# Designing a minibinder against dTDP-4-dehydrorhamnose 3,5-epimerase

How can a small helical protein grip a surface made mostly of loops? This site on dTDP-4-dehydrorhamnose 3,5-epimerase mixed prolines and other nonpolar residues with charged side chains and exposed backbone. Covering polar groups costs them their water, so a binder had to supply both a matching shape and hydrogen-bond partners. All structures and outcomes described here were computed, not measured.

Target: MHVTPLSPPGLLRLVPPRFGDGRGWFCTVYAAETLAGLGIGEAFVQDSVSFSERAGTVRGLHFQRPPHGQGKLVRVVRGRIRDVSVDLRVGSPAYGEHAAVELAAEGGEQVWVPPGFAHGFVTLEDATEVHYKSTAAWAPASEGGLAFDCPALGIDWGVTRAEAVLSERDRELPGFAGFESPFRPGAEAARDR

Starting binder: QPRYPYSAEDLAEGYFDFGLTLEEALEALARRLRRAGYADQIEERVRRVRAHFEELEREEAAQ

Structure prediction before any mutation:
């Protein structure tokens, strides 16, 4: 497995090995012990799929507030995305910085996004399917988000707001200027108390 | 100009937990404040973050 630490710290790019023969290939896309060896020891409790009909579909940026913060393991089963993670951890040396990573079904790339990031993507092909595993269940009362195209974040999505296919909710998300992040030291630890 | 919203305590604890040295933490703080448009608050914030970070170091050394 190829593992590349990214910036902001905690993000990992992963490329699991594919084993080919005359039928095609086989790939183990998730193995709990392998991820634990990389420092990803949280249990994954929810798997989700999105299907986006058109290229230029933007989903995000999304997070859940502590103590319901989600770690995510993201991969593309069909198509291609630019995956974006914004560091919202108040004590991070990279707070407010982002990573953009291309993930494609053909390349088999994955990204690990720890809790404390806002996450989203833009589809680069029609009929793109994105699968991800989450370390915490969907908690609607804890949902938050940031406008994908906020100038303060400086993210290159490759599409403008007018070109993007967005849900009504994602069009209405607040900007990063003046945002007060809930991801303070110790906030995730409180969920078991 | 609005005040920078995060406490010196939260910043110091976070940088300490990330394993930064004091020098690294103060450099990260200054860069962050400049990017956010709070350059005029750097001196005050550095002083407060330094004080709390040094307290955390003393507490760790006393274990």
């Amino acid at each position: 497995m190829h593992v590349t630490p990214l910036s902001p710290p905690g993000l990992l790019r992963l490329v699991p090995p594919r084993f080919g023969d005359g039928r095609g290939w086989f790939c183990t896309v998730y193995a709990a012990e392998t991820l634990a060896g990389l420092g990803i020891g949280e249990a994954f409790v929810q798997d989700s799929v999105s299907f986006s009909e058109r290229a230029g579909t933007v989903r995000g940026l999304h997070f859940q507030r502590p103590p319901h913060g989600q770690g995510k393991l993201v991969r593309v089963v069909r198509g291609r995305i630019r995956d974006v993670s914004v560091d919202l951890r108040v004590g991070s040396p990279a707070y407010g910085e982002h990573a953009a990573v291309e993930l494609a079904a053909e390349g088999g790339e994955q990204v690990w996004v720890p809790p404390g990031f806002a996450h989203g993507f833009v589809t680069l092909e029609d009929a793109t399917e994105v699968h991800y595993k989450s370390t915490a269940a969907w908690a609607p009362a804890s949902e938050g988000g940031l406008a994908f195209d906020c100038p303060a974040l400086g993210i290159d999505w490759g599409v403008t707001r007018a070109e993007a296919v967005l849900s009504e909710r994602d069009r209405e998300l607040p900007g990063f200027a003046g945002f007060e992040s809930p991801f303070r030291p110790g906030a995730e630890a409180a969920r078991d108390r | 100009q609005p005040r920078y919203p995060y406490s010196a305590e939260d910043l110091a604890e976070g940088y300490f937990d990330f394993g930064l040295t004091l020098e690294e933490a103060l450099e990260a703080l200054a860069r962050r404040l400049r990017r956010a448009g709070y350059a005029d608050q750097i001196e005050e914030r550095v002083r407060r973050v330094r004080a709390h970070f040094e307290e955390l170091e003393r507490e760790e050394a006393a274990q």

Each variant was made from, and compared with, the best design so far, called the parent.

## 1. R35N

R35N rendered the binder stickier toward the target in the prediction. On the binder's second helix, R35 had only grazed target E97, and N35 made no lasting contact. Binder L11 also slipped off target V90, so the contacts did not explain the gain. N35 was carried forward.

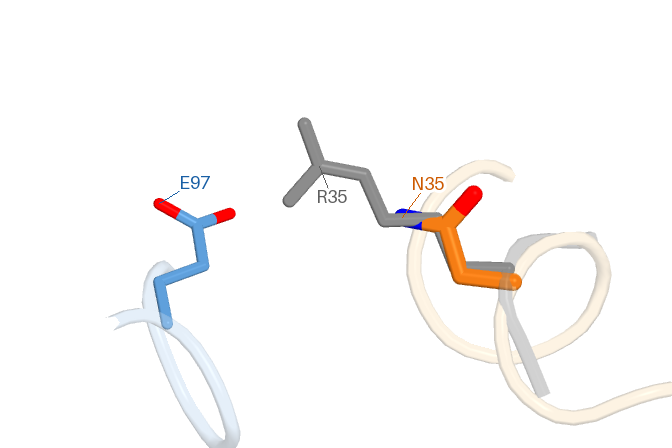
R35N near target E97, with the old side chain gray, the new one orange and target residues blue. These views use one predicted model apiece and draw its polar contacts as dashes; a bond that most other predictions lack is treated as absent in the text.

## 2. E13D

When E13D was introduced, predicted binding declined sharply. In the binder's first helix, E13 had rested against target P185, whereas the variant could not be placed reliably. Aspartate is shorter and less favorable in helices, and either property may have mattered.

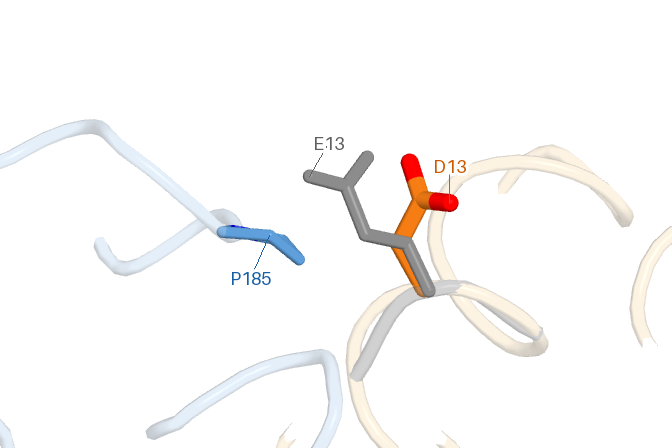
E13D laid onto the parent's pose beside target P185.

## 3. F18M

Between F18M and the parent, the predicted advantage went to the parent by a wide margin. The first-helix F18 had covered target P9, R89, G91, S92 and P93, but methionine reached only R89 and S92. A flexible chain was probably a poor substitute for a broad, flat ring.

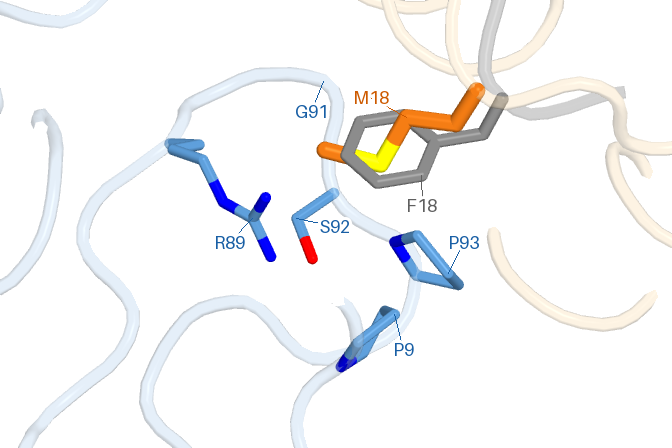
F18M with target P9, R89, G91, S92 and P93.

## 4. F18Y

F18Y was a predicted setback. Tyrosine preserved most of the ring's packing and added a hydrogen bond to target R89, but lost target P9. In this parent, the new bond apparently did not repay the cost of accommodating a hydroxyl.

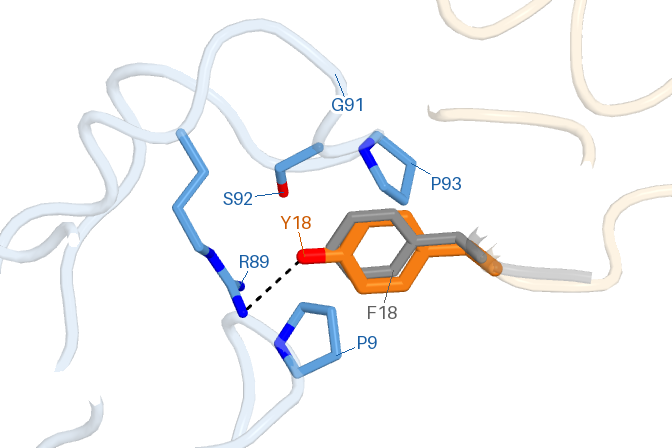
F18Y with target P9, R89, G91, S92 and P93.

## 5. Y6R

Y6R left the modelled binder far less sticky. From the binder's opening loop, Y6 had nestled against target V90, Y95, E180 and R184, hydrogen-bonding to Y95 and the backbone of F179 and S181. The variant had no dependable pose. Arginine presumably could not reproduce this pairing of a ring with a well-placed hydroxyl.

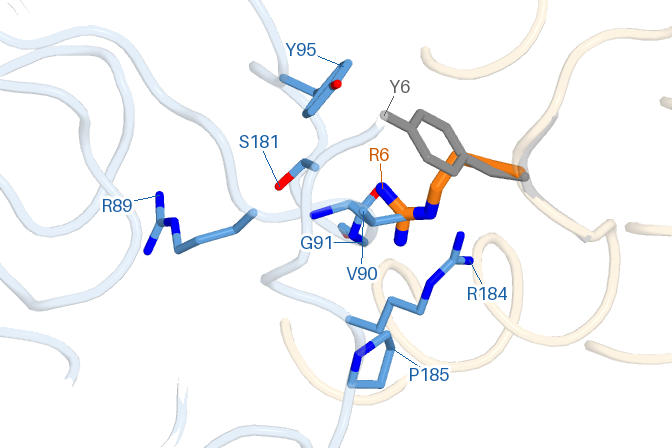
Y6R laid onto the parent's pose among target V90, Y95, S181 and R184.

## 6. A28W

With A28W, computed binding weakened. Both alanine and tryptophan touched target P93 from the second helix, so the extra bulk found no new partner. Binder Y15 meanwhile lost contact with that proline, suggesting that the large ring crowded its surroundings.

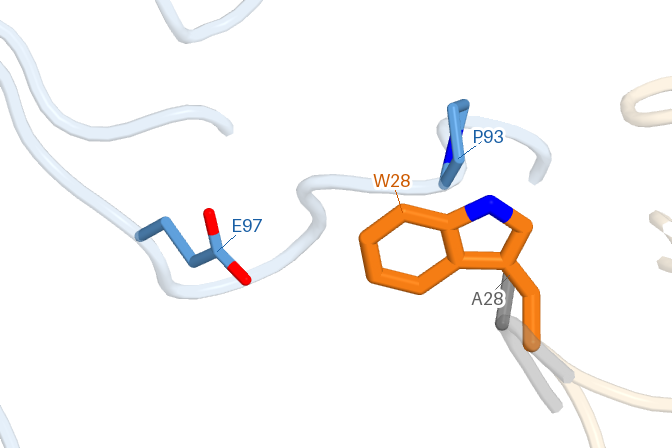
A28W near target P93 and E97.

## 7. D10E

Against the parent, D10E held the predicted advantage. In the first helix, D10 had formed a salt bridge with target R184 and leaned on P185. Glutamate kept both and also packed along R184, although binder Y6 lost touch with target E180. The extra methylene may have offered better reach and a steadier helix. E10 was retained.

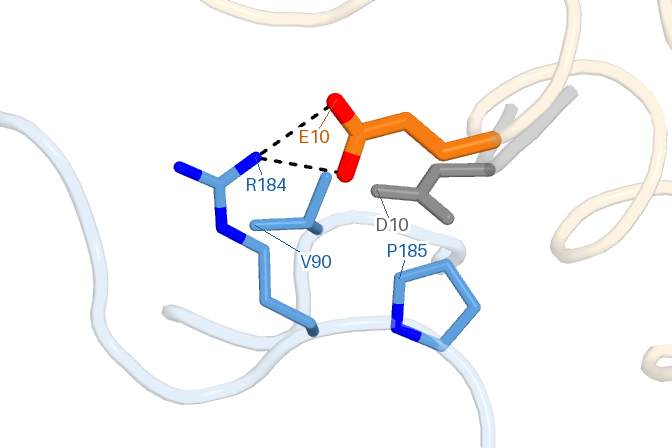
D10E with target V90, R184 and P185.

## 8. P5D

P5D amounted to a large predicted setback. The binder's loop proline had lain against target E180, and with aspartate no convincing arrangement emerged. The replacement put like charges close together and may also have loosened the loop that presented binder Y6.

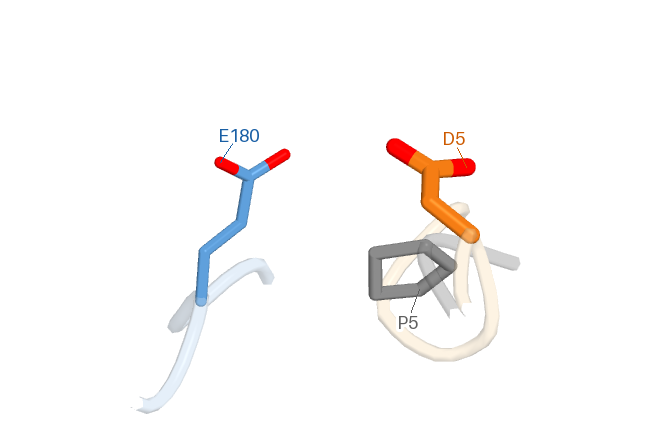
P5D beside target E180.

## 9. R32Q

R32Q made the binder stickier in the model. From the second helix, R32 had hydrogen-bonded to the backbone of target V90 and packed against Y95. Glutamine bonded instead to the backbone of S92 and P93, perhaps because a shorter, neutral amide suited this loop. Elsewhere, binder Y6 and E13 gained contact with target E180 and P185 respectively, while binder Y15 left P93. This variant became the parent.

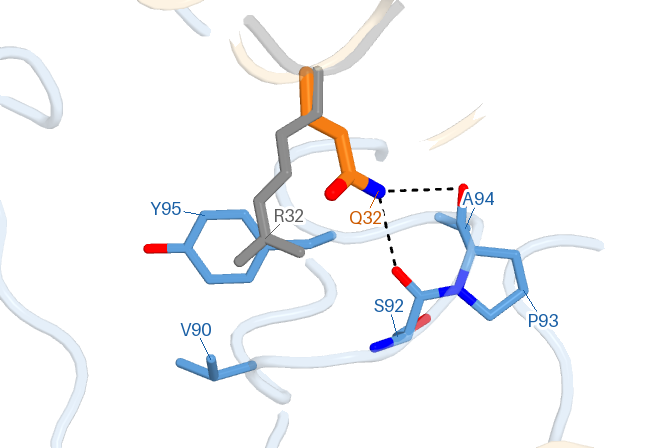
R32Q with target V90, S92, P93, A94 and Y95.

## 10. Y6E, L11R and E13I

When Y6E, L11R and E13I were introduced together, predicted binding fell steeply. E6 lost the tyrosine's hydrogen bonds and touched only target V90. In the first helix, R11, like the leucine before it, merely brushed the target, and I13 still met target P185. The lost contacts pointed toward position 6, but this variant could not separate the replacements.

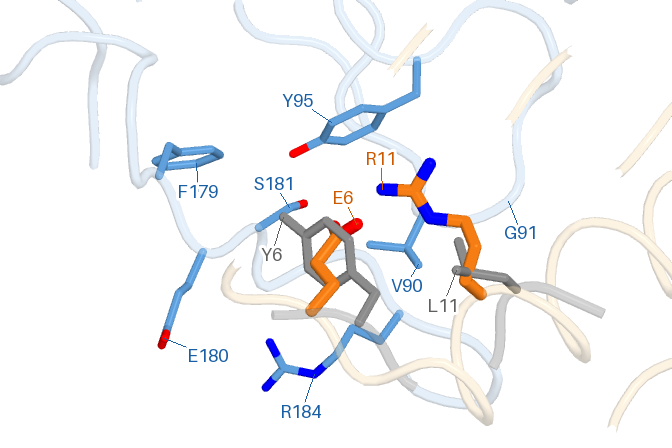
Y6E and L11R near target V90, G91, Y95, E180 and R184.

## 11. Y6E

With Y6E alone, the prediction strongly favored the parent, and no trustworthy pose was found. This replacement was therefore sufficient for a large loss. Glutamate lacks a ring and cannot donate a hydrogen bond when charged, which probably left the tyrosine's partners on the target unsatisfied.

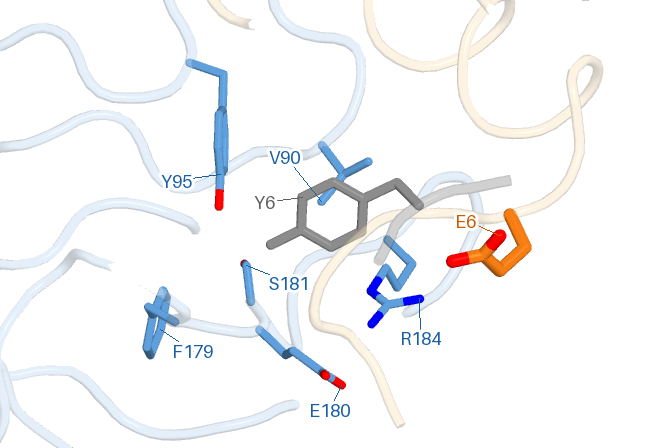
Y6E laid onto the parent's pose among target V90, Y95, F179, S181 and R184.

## 12. P5Y, Y6W and E10M

Together, P5Y, Y6W and E10M were a severe predicted setback. The position of the binder became uncertain. The variant gave up the proline beside target E180, the hydroxyl that bonded to target Y95, and the charge that paired with target R184, so no single replacement could be blamed.

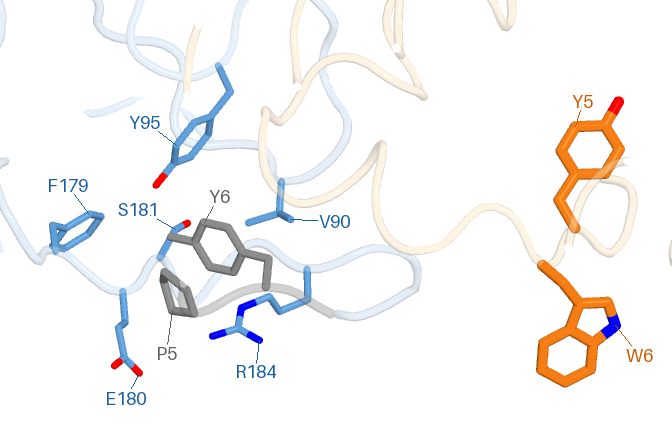
Y6W and P5Y laid onto the parent's pose near target V90, Y95, E180 and R184.

## 13. N35R

N35R left the binder about as sticky as before in the prediction. Where asparagine had no stable partner, arginine packed on target G96 and hydrogen-bonded to the backbone of G96 and A152. The cost of ordering and dehydrating a long, charged chain may have offset these contacts. The parent kept N35.

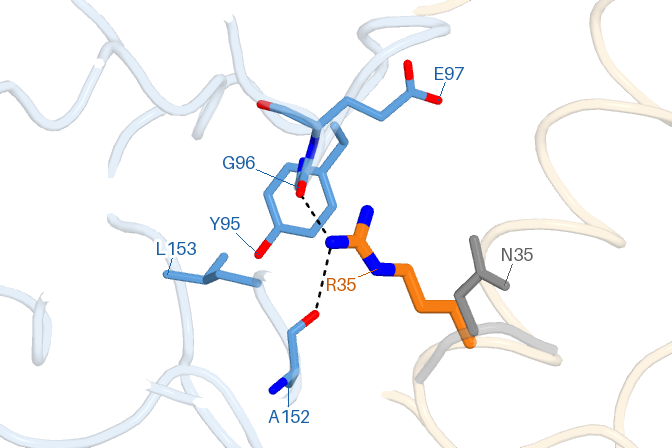
N35R with target Y95, G96, E97, A152 and L153.

## 14. F18Y, N35R and A36V

When F18Y, N35R and A36V entered the parent together, predicted binding improved. Y18 added a hydrogen bond to target R89 and kept all the packing of F18, which in this parent already missed target P9. R35 bonded to the backbone of target G96 and lay across G96, E97, A152 and F176. Next to it, V36 reached target F176 and A177, where alanine had made no steady contact. Binder Q32 gained target Y95, while binder E13 lost target P185.

Alone, F18Y had hurt an earlier parent and N35R had been neutral. Valine's added nonpolar surface was a plausible contributor, but A36V was never tried separately. All three were carried forward.

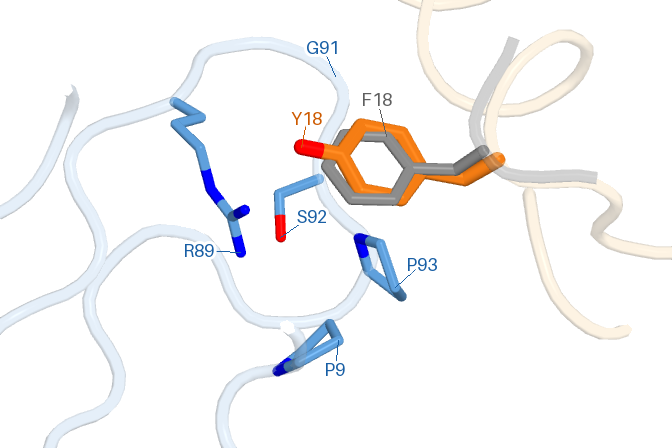
F18Y with target P9, R89, G91, S92 and P93.

## 15. R35L

Comparing R35L with the parent gave the parent a large predicted advantage. Leucine still touched target G96 and F176 but lost E97, A152 and the backbone hydrogen bond, and binder V36 withdrew from target A177. Since asparagine had served earlier, this position may have preferred a polar tip, with arginine's reach mattering more beside V36.

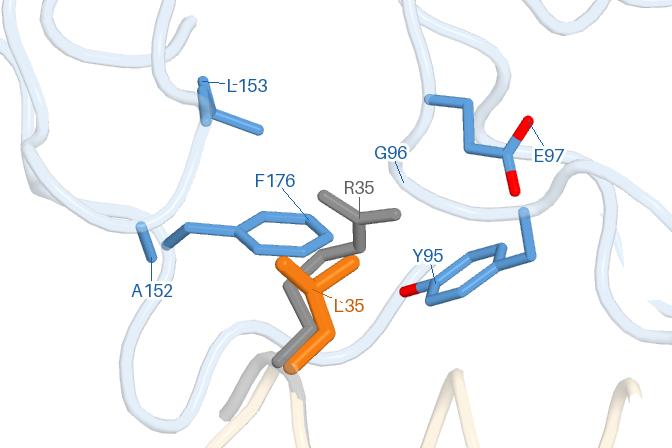
R35L with target G96, E97, A152 and F176.

## 16. Y6E

In this parent, Y6E was a major predicted setback. Y6 had still packed among target V90, Y95, E180 and R184 and bonded to Y95 and the S181 backbone. Glutamate again yielded no reliable pose, suggesting that the additions elsewhere could not compensate for the tyrosine.

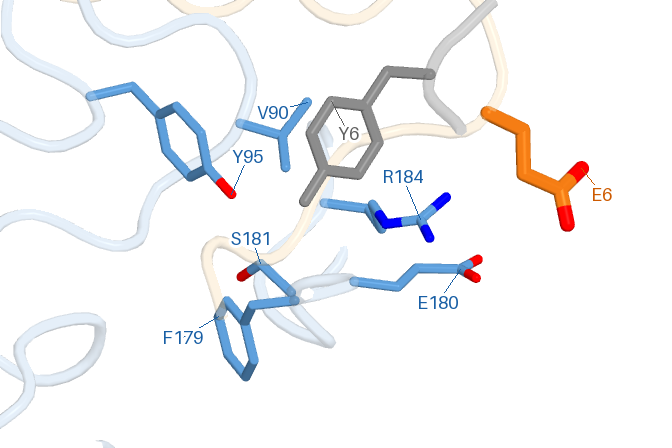
Y6E laid onto the parent's pose among target V90, Y95, E180, S181 and R184.

## The resulting design

Variant 14 was the best overall, differing from the start by D10E, F18Y, R32Q and A36V. It was predicted to bind far better than the starting design, with a confidently modelled interface.

Final binder: QPRYPYSAEELAEGYFDYGLTLEEALEALARQLRRVGYADQIEERVRRVRAHFEELEREEAAQ

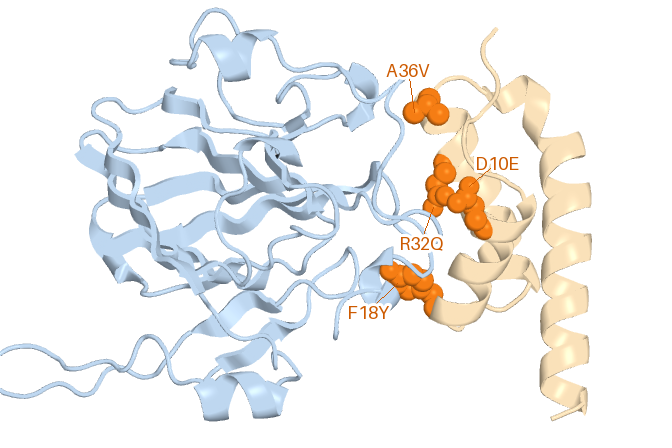
The final complex, with the target pale blue, the binder pale orange and side chains that differ from the start as orange spheres.

## What this target wanted

The predictions favored a binder tyrosine at position 6, packing and hydrogen-bonding around target Y95, with proline before it and glutamate at 10 to pair with target R184. Along target residues 89–93, they favored an aromatic ring at 18, though tyrosine succeeded only alongside other replacements. Binder Y15, L20, a small A28 and R31 completed the grip on that loop, with glutamine at 32 bonding to its backbone. Binder R35 and V36 together extended the interface to target F176 and A177.

The predictions disfavored charged replacements for binder Y6, aspartate at 5 or 13, methionine at 18, tryptophan at 28, and leucine at 35 beside V36.